Target, a DUF433 domain-containing protein from Halobacteria: MTTIVSDQDTRSGSPRIEGTRITVLDIKRRVVDNDDDPHVVAGEYDLSVSDVFYALSYYYDHREEFQAHERDAERRRRDGEQRTRERLGLANDRGESAEEAD

Starting antibody Fv: VH: EVQLVQSGAEVKKPGESLKISCKGSGYTFTKGWLGWVRQMPGKGLEWMGMIFPKNGRTRYSPSFQGQVTISADKSITTAYLQWSSLKASDTAMYYCARGIIKSRGYSFGPWGQGTLVTVSS VL: DIVMTQTPLSSPVTLGQPASISCRSSQSVSFGDRFTLLSWLQQRPGQPPRLLIYKVSKRASGVPDRFSGSGAGTDFTLKISRVEAEDVGVYYCMQSFSSPFTFGGGTKVEIK

Structure prediction before any mutation:
């Protein structure tokens, strides 16, 4: 039976097929976003097509959670970019002004 | 550019073994899957099964499970369909076909030219 | 196994007139409402089959726009808006959603 697991040590906690590094989002991006054939994706990842369809079902059953995760990841990336800019001393960064107001 | 070239026509007697081939070129043989389709004289198409050459995994139609063996040799980009004991009812045209790798969906892509197998006493 | 049922079995058509072929699947060939793995093949006399339409309505490369596919649920249709002499042959629907992949019984399109 196909099982979806998450742990922070693997793929940054992204839900994945147990026993693999293949995430639900990897499969969704291939089959849904890129319109790749699910049988081809299964073969390339050494999965059954049942594993592929299970991961897709999991994605749609938890879509709000994936969308929230995407928003949080984007926020963290923006925050990391801002902190990198501050460390590098890039001019006109609002982050330095905000810290000063603190 | 993608081609599937099949072995030539065969005339056999019931009980004989047979192995027919399908050689792919113009694409990465280990990507996607390759399938076999039977067409009995004057009849429609029947999916027999498929192989994914990367790992040799096969799937068979229940009607053909145990009746034929599908295999591949990726070193020479060739797939095979094999009978251990032919029957007169195996008389048919046999096609190999490749699944579509592109993001335009799954279907049979290029088809081989067919191999006519005639099994008669 | 998903049974694919085609009608009609034979479709004689006057040149330049439309043809319409129906295909029904015995169960869903869709992943939810996201995508449907239903294709149409053409087999001209003496030739191997070739892909015409995939995912219900998408024309394969090199297929003229007089061929169109449509459908929802378990009912699908291939239309040829104006039949030409080169369109003579047998047309098959096929599902590739669930193994074993299955074909309809075929529809012969012929002139007259």
């Amino acid at each position: 039976m196909t099982t979806i697991v998450s742990d922070q040590d693997t793929r940054s906690g992204s839900p994945r097929i147990e026993g693999t590094r293949i995430t639900v989002l990897d499969i969704k991006r291939r089959v849904v976003d890129n319109d790749d054939d699910p049988h081809v994706v299964a073969g390339e990842y050494d999965l059954s097509v049942s594993d592929v369809f299970y991961a897709l079902s999991y994605y749609y059953d938890h879509r709000e959670e994936f969308q929230a995760h995407e928003r949080d990841a984007e926020r963290r990336r923006r925050d990391g970019e801002q902190r990198t800019r501050e460390r590098l001393g890039l001019a006109n960064d609002r982050g330095e002004s905000a810290e000063e107001a603190d | 550019e993608v081609q599937l070239v099949q072995s030539g026509a065969e005339v056999k007697k019931p009980g004989e073994s047979l192995k027919i081939s399908c050689k792919g070129s113009g694409y990465t043989f280990t990507k996607g899957w390759l399938g076999w389709v039977r067409q009995m004289p004057g009849k429609g198409l029947e999916w027999m099964g498929m192989i994914f050459p990367k790992n040799g995994r096969t799937r068979y139609s229940p009607s053909f499970q145990g009746q034929v063996t599908i295999s591949a040799d990726k070193s020479i980009t060739t797939a095979y369909l094999q009978w251990s004991s032919l029957k007169a009812s195996d008389t048919a045209m046999y096609y190999c076909a490749r699944g579509i790798i592109k993001s335009r969906g799954y279907s049979f892509g290029p088809w081989g030219q067919g191999t006519l197998v005639t099994v008669s006493s | 196994d998903i049974v694919m049922t085609q009608t009609p079995l034979s479709s004689p058509v006057t040149l330049g007139q439309p043809a319409s072929i129906s295909c029904r699947s015995s169960q869903s060939v869709s992943f939810g409402d996201r995508f449907t793995l239903l294709s149409w093949l053409q087999q001209r006399p003496g030739q191997p089959p070739r892909l015409l339409i995939y995912k219900v309505s998408k024309r394969a490369s090199g297929v003229p726009d007089r061929f169109s596919g449509s459908g929802a649920g378990t009912d699908f249709t291939l239309k040829i808006s104006r039949v030409e002499a080169e369109d003579v042959g047998v047309y098959y629907c096929m599902q590739s959603f669930s193994s074993p992949f299955t074909f309809g019984g075929g529809t012969k399109v012929e002139i007259k």

The site was largely helical. Target His39, Val40, Gly43 and Glu44 lay between acidic loop residues, with Asp35 and Asp37 on one side and Asp46 on the other, followed by Leu47 through Ser50. Target Val31, Phe53, Leu56 and Tyr60 offered a hydrophobic face. Initially the heavy chain (HC) covered much of the acidic stretch, the light chain (LC) covered the hydrophobic face, and both met His39.

Binder residues are marked HC or LC and numbered sequentially along each chain; unmarked residues belong to the target. Every structure and every gain or loss described here was a computational estimate, not a measurement.

## Variant 1

The sequence containing HC phenylalanine 52 to histidine and HC isoleucine 101 to asparagine was predicted to bind far more loosely than the start, which remained the parent sequence. HC Phe52 had rested against Gly43 and Glu44, while HC Ile101 had grazed Val40. Both swaps added polarity, possibly weakening that packing, but the variant could not be placed reliably.

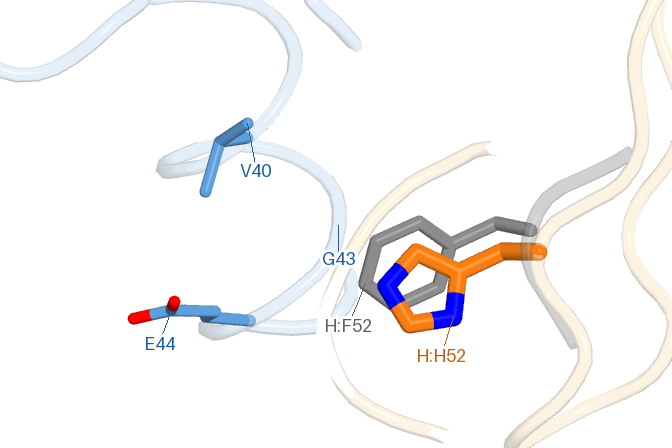
HC phenylalanine 52 to histidine, overlaid on the parent pose near Val40, Gly43 and Glu44, with the old side chain gray, the new one orange and target residues blue. Throughout, dashed lines are the polar contacts of just the one model drawn; the text follows the consensus of the predictions, so the two can differ.

## Variant 2

With HC arginine 57 to valine, HC tyrosine 106 to isoleucine and LC serine 99 to aspartate engineered in, the binder became a far tighter predicted partner. HC Val57 lay against Asp46 in place of a salt bridge, HC Ile106 made a backbone hydrogen bond to His39, and LC Asp99 brushed Ser48 through Ser50, where serine had made no steady contact.

The binder shifted, gaining a salt bridge from HC Lys54 to Glu44 and a hydrogen bond from HC Arg59 to the Asp46 backbone, while LC Lys55 lost its bridge to Asp35. The new seating may have mattered more than any single swap. All three were carried forward as the parent sequence.

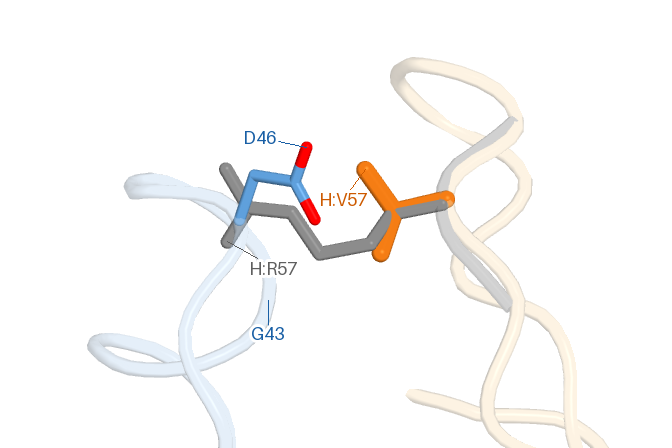
HC arginine 57 to valine near Gly43 and Asp46, with the old binder overlaid on the new pose.

## Variant 3

Swapping HC phenylalanine 52 to arginine and LC phenylalanine 97 to valine seemed to diminish computed affinity greatly, and neither swap was kept. HC Phe52 had covered Val40, Gly43 and Glu44, and LC Phe97 had met Phe53. No dependable complex emerged, suggesting that any attraction between arginine and Glu44 could not replace the two rings.

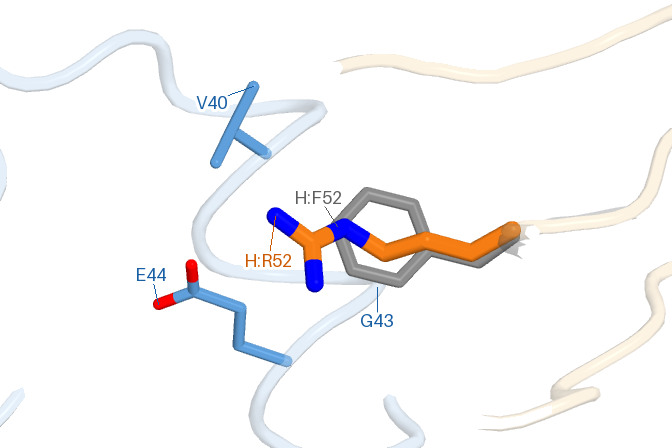
HC phenylalanine 52 to arginine, overlaid on the parent pose near Val40, Gly43 and Glu44.

## Variant 4

The sequence containing HC asparagine 55 to glutamine, HC arginine 104 to histidine and LC phenylalanine 31 to glycine was modelled as binding far more loosely and was set aside. In the parent, HC Asn55 had hydrogen-bonded to the Gly43 backbone, HC Arg104 had paired with Asp35, and LC Phe31 had spanned Phe53, Leu56, Ser57 and Tyr60. Glycine presumably left that face uncovered, although the variant's placement was uncertain.

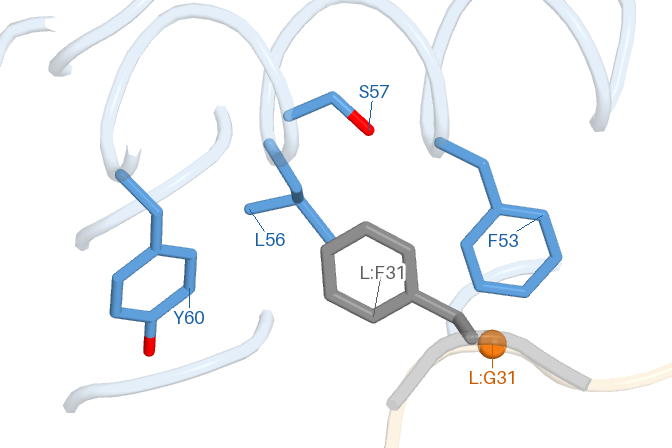
LC phenylalanine 31 to glycine, overlaid on the parent pose near Phe53, Leu56, Ser57 and Tyr60.

## Variant 5

Engineering in HC tryptophan 33 to glutamine and LC phenylalanine 31 to tryptophan gave a far looser predicted partner, so the parent sequence stood. HC Trp33 had pressed against His39 and Gly43 and hydrogen-bonded to the His39 backbone. Glutamine lacks its broad ring, while tryptophan at LC 31 may have crowded the hydrophobic face. No trustworthy structure was available to check either idea.

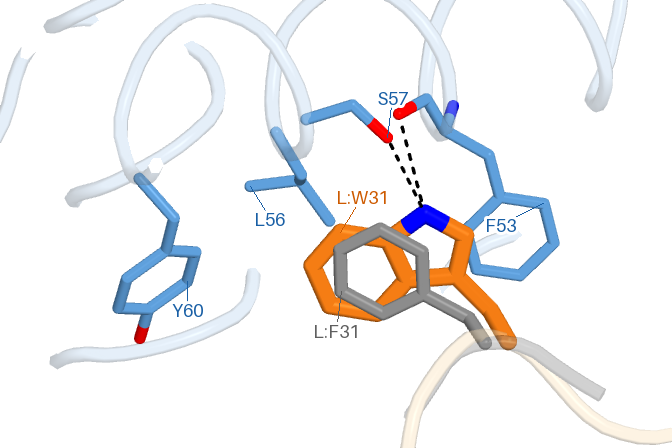
LC phenylalanine 31 to tryptophan beside Phe53, Leu56, Ser57 and Tyr60.

## Variant 6

Swapping LC serine 98 to phenylalanine and LC aspartate 99 to glutamine seemed to cut predicted affinity sharply, and both were dropped. The old residues had lightly touched the region around Val49 and Ser50. LC Phe98 still skimmed Ser50, but LC Gln99 held no steady contact. Elsewhere, HC Arg59 lost its packing with Leu47, as did HC Ile101 with Val40. These modest changes did not fully explain so large a loss.

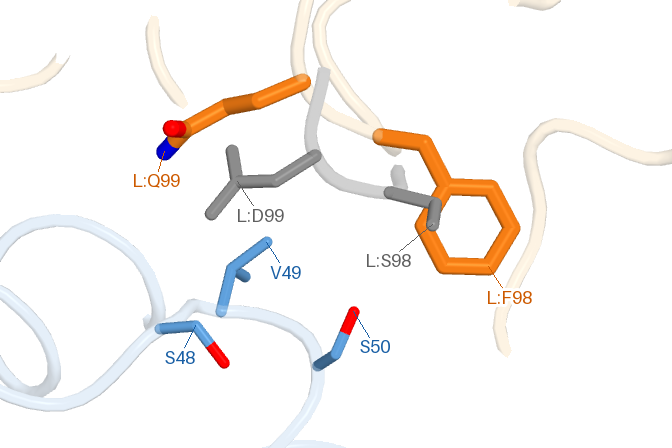
LC serine 98 to phenylalanine and aspartate 99 to glutamine beside Ser48, Val49 and Ser50.

## Variant 7

The sequence containing HC arginine 59 to tyrosine, HC isoleucine 106 to threonine and LC phenylalanine 101 to glycine was expected to bind far more loosely and went no further. HC Arg59 had formed a salt bridge with Asp46 and hydrogen bonds to the Asp46 and Leu47 backbone; the other two had flanked His39. The new contacts were unresolved, but removing both a complementary charge and nonpolar cover was plausibly costly.

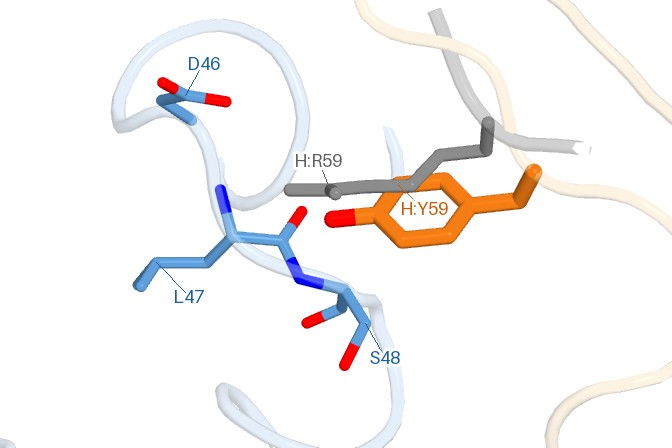
HC arginine 59 to tyrosine beside Asp46, Leu47 and Ser48.

## Variant 8

With HC arginine 59 to glycine, HC isoleucine 101 to leucine and LC phenylalanine 31 to tyrosine, the binder was a far looser computed partner and was not retained. Glycine removed the side chain that had reached Asp46 through Ser48, leucine altered the branching beside Val40, and tyrosine added a hydroxyl to the ring on the hydrophobic face. No reliable arrangement was found, and the three effects could not be separated.

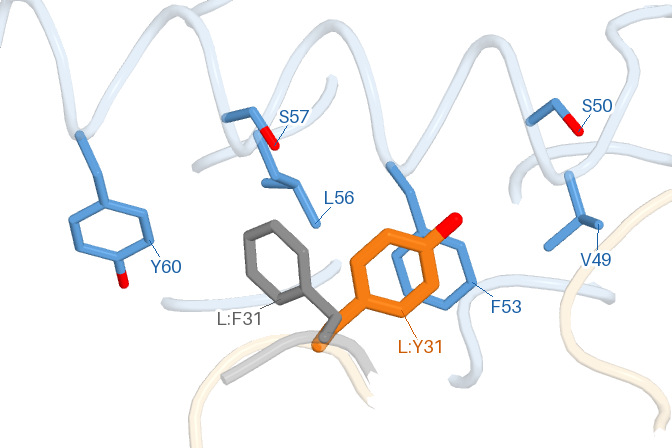
LC phenylalanine 31 to tyrosine, overlaid on the parent pose near Phe53, Leu56, Ser57 and Tyr60.

## Variant 9

Together, HC phenylalanine 52 to asparagine, LC phenylalanine 31 to methionine and LC arginine 34 to tryptophan seemed to diminish modelled affinity severely, leaving the parent sequence in place. LC Arg34 had bridged to Asp35 and hydrogen-bonded to the Val31 backbone. Tryptophan could not supply that charge, and the rings facing Gly43 and Phe53 disappeared too. How the replacements sat remained unclear.

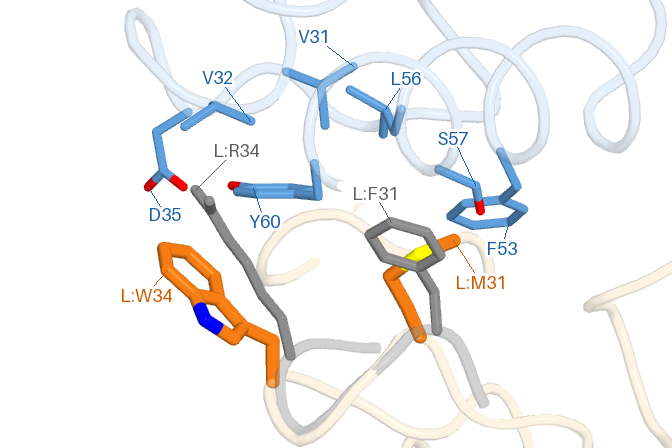
LC phenylalanine 31 to methionine and arginine 34 to tryptophan, overlaid on the parent pose near Val31, Asp35, Phe53 and Tyr60.

## Variant 10

The sequence containing HC phenylalanine 52 to asparagine and HC glycine 105 to arginine was predicted to bind far more loosely and was discarded. The backbone of HC Gly105 had hydrogen-bonded to Asp37. Arginine may have obstructed that close approach, and asparagine probably covered Val40 and Gly43 poorly, though the variant had no well-defined position on the target.

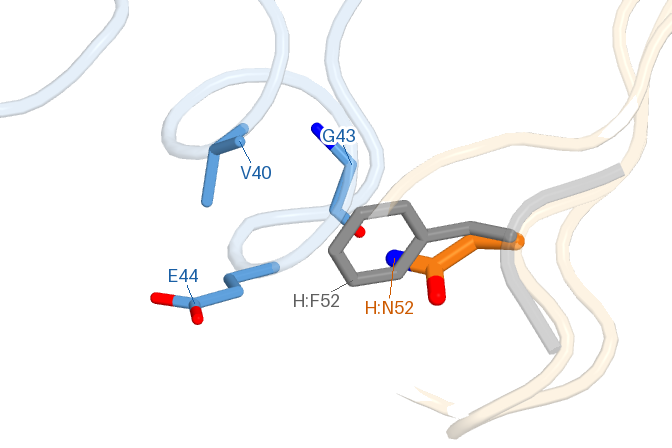
HC phenylalanine 52 to asparagine, overlaid on the parent pose near Val40, Gly43 and Glu44.

## Variant 11

Engineering in HC isoleucine 106 to tyrosine and LC serine 96 to tyrosine gave a tighter predicted partner. The restored HC Tyr106 gave up isoleucine's backbone hydrogen bond to His39 but spread across Asp37, His39 and Val40. LC Tyr96 kept serine's backbone hydrogen bond to His39 and added packing against it. Fuller aromatic enclosure of the histidine apparently outweighed the loss of HC Arg59's polar bonds to Asp46 and Leu47. This variant became the parent sequence.

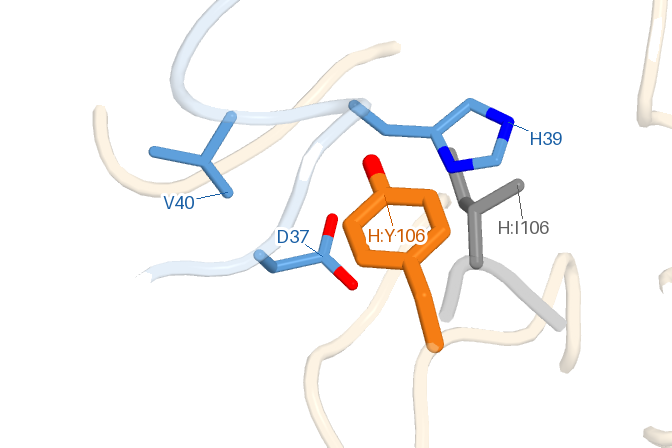
HC isoleucine 106 to tyrosine beside Asp37, His39 and Val40.

## Variant 12

Swapping HC tryptophan 33 to leucine, HC tyrosine 106 to isoleucine and LC phenylalanine 101 to leucine seemed to lower computed affinity greatly, and none was kept. HC Leu33 met Val40 instead of His39 and Gly43, HC Ile106 retained only Asp37, and LC Leu101 left Val49 to graze His39. The binder shifted and lost the HC Lys54 bridge to Glu44. Hydrophobicity alone appeared unable to replace this set of rings.

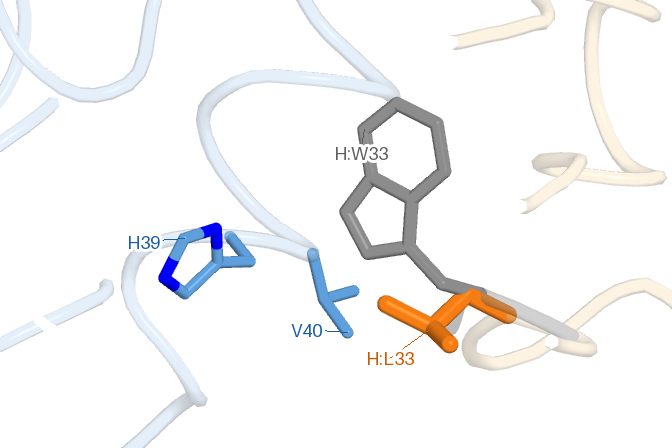
HC tryptophan 33 to leucine near His39 and Val40, with the old binder overlaid on the new pose.

## Variant 13

The sequence containing LC phenylalanine 31 to tyrosine, LC tyrosine 96 to phenylalanine and LC aspartate 99 to serine was modelled as binding far more loosely and was set aside. LC Tyr31 kept only Phe53 of the hydrophobic face, and LC Phe96 lost the backbone bond to His39. LC Asp99 had by now lain against Ser48 and hydrogen-bonded with Val49 and Ser50, whereas serine merely brushed Val49. The binder also moved, breaking HC Trp33's bond to His39, so small chemical changes apparently spread across both chains.

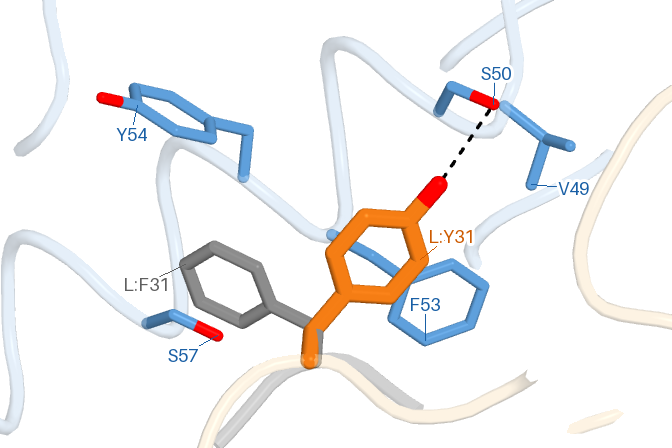
LC phenylalanine 31 to tyrosine near Ser50, Phe53, Tyr54 and Ser57, with the old binder overlaid on the new pose.

## Variant 14

With HC phenylalanine 52 to leucine and LC phenylalanine 101 to leucine, the binder was a far looser predicted partner, so the parent sequence stood. HC Leu52 still met Gly43 and Glu44 but missed Val40, and LC Leu101 traded Val49 for a faint touch on His39. In the shifted complex HC Arg59 regained its Asp46 salt bridge, which apparently could not offset the lost packing.

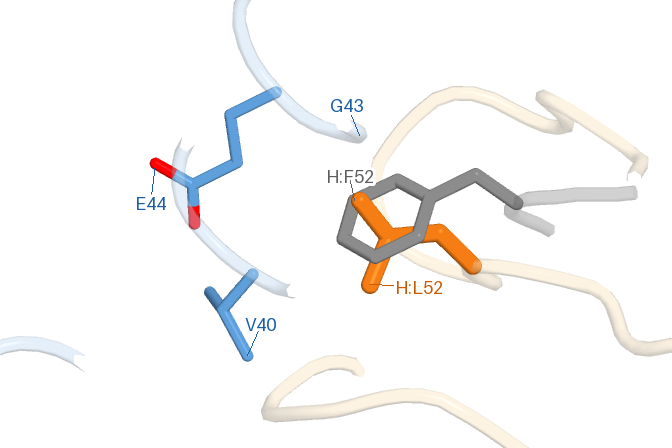
HC phenylalanine 52 to leucine beside Val40, Gly43 and Glu44.

## Variant 15

Swapping LC leucine 37 to phenylalanine, LC tyrosine 96 to serine and LC serine 98 to threonine seemed to diminish predicted affinity, though less severely, and the swaps were dropped. LC Phe37 kept Phe53 and added His39, but LC Ser96 held His39 only through its backbone, and LC Thr98 lost the hydrogen bond to Ser50. The LC Arg34 bridge to Asp35 also went. The added ring presumably fell short of covering these losses.

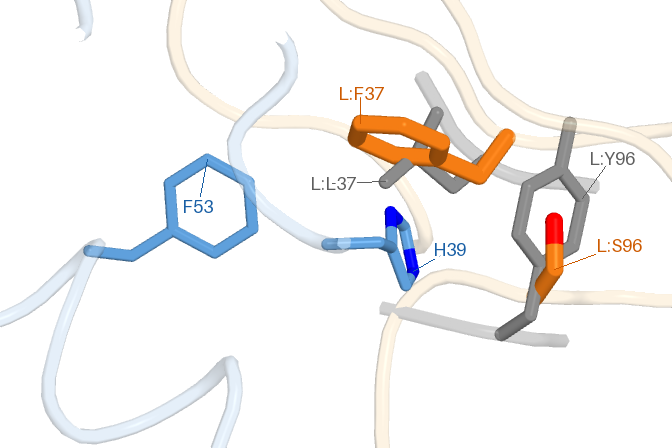
LC leucine 37 to phenylalanine and tyrosine 96 to serine beside His39 and Phe53.

## Variant 16

The sequence containing HC tryptophan 33 to threonine, HC phenylalanine 52 to asparagine and HC lysine 54 to glutamine was expected to bind far more loosely and was not retained. The old residues had gripped the helix from His39 to Glu44 with two rings and a salt bridge. Smaller, neutral side chains probably could not reproduce that grip, and no convincing complex was obtained.

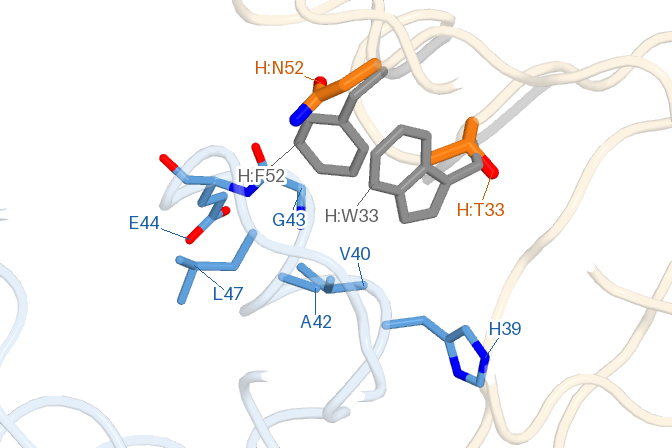
HC tryptophan 33 to threonine and phenylalanine 52 to asparagine, overlaid on the parent pose near His39, Val40, Gly43 and Glu44.

## Variant 17

Engineering in HC phenylalanine 52 to tyrosine, HC asparagine 55 to alanine and HC arginine 59 to valine gave a far looser computed partner, and the parent sequence stayed. HC Tyr52 gained a hydrogen bond to Glu44 but lost Val40. HC Ala55 gave up the bond to the Gly43 backbone, and HC Val59 only skimmed Ser48, where arginine had lain along Leu47 and Ser48. LC Ser98 also lost its bond to Ser50, suggesting a wider loosening at this edge.

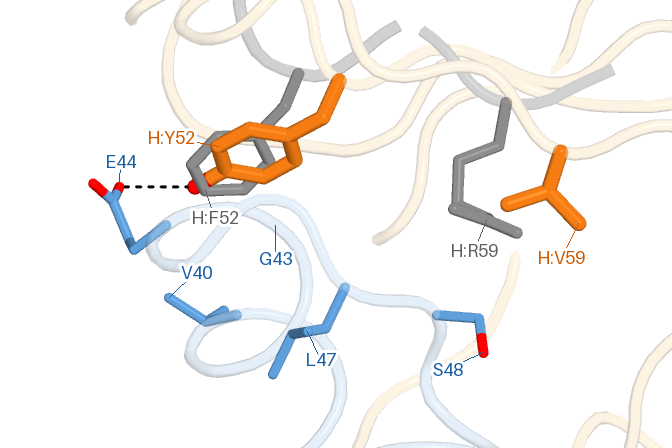
HC phenylalanine 52 to tyrosine and arginine 59 to valine beside Val40, Gly43, Glu44, Leu47 and Ser48.

## The resulting design

Variant 11 was the best overall, predicted to bind far more tightly than the start. It differed by HC arginine 57 to valine, LC serine 96 to tyrosine and LC serine 99 to aspartate.

Final sequence: VH: EVQLVQSGAEVKKPGESLKISCKGSGYTFTKGWLGWVRQMPGKGLEWMGMIFPKNGVTRYSPSFQGQVTISADKSITTAYLQWSSLKASDTAMYYCARGIIKSRGYSFGPWGQGTLVTVSS VL: DIVMTQTPLSSPVTLGQPASISCRSSQSVSFGDRFTLLSWLQQRPGQPPRLLIYKVSKRASGVPDRFSGSGAGTDFTLKISRVEAEDVGVYYCMQYFSDPFTFGGGTKVEIK

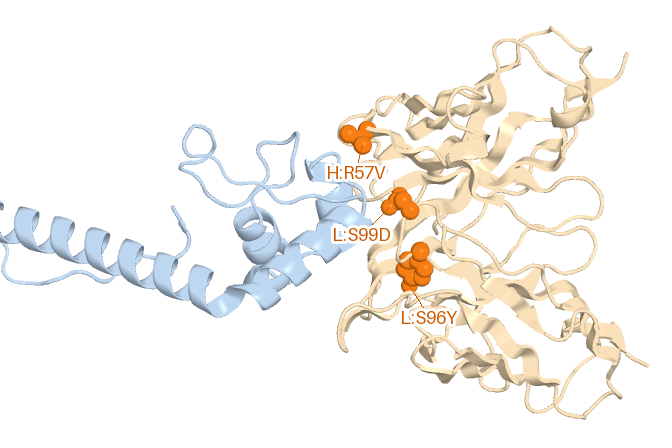
The whole final complex, with the target pale blue, the binder pale orange and side chains that differ from the start as orange spheres.

## What the target wanted

Because swaps always came in groups, preferences at single positions remained inferences. The predictions favored aromatic cover around His39, Val40 and Gly43, supplied by HC Trp33, HC Phe52, HC Tyr106 and LC Tyr96. They also favored a nonpolar cluster around Phe53, made of LC Phe31, Phe35, Leu37 and Phe97, with LC Phe101 against Val49.

Around these patches, the favored design set positive charges opposite Glu44 and Asp35 through HC Lys54 and LC Arg34. Short polar side chains served Gly43 (HC Asn55) and Ser48 through Ser50 (LC Ser98 and Asp99), while HC Val57 and Arg59 lay along Asp46 through Ser48. A salt bridge to Asp46 appeared dispensable.

The predictions argued against stripping several rings at once, enlarging LC 98 and 99 together, or trading packing for an extra polar bond. Every variant that replaced HC Phe52 or LC Phe31 fared far worse, even with another aromatic residue, so phenylalanine remained the favored choice at both.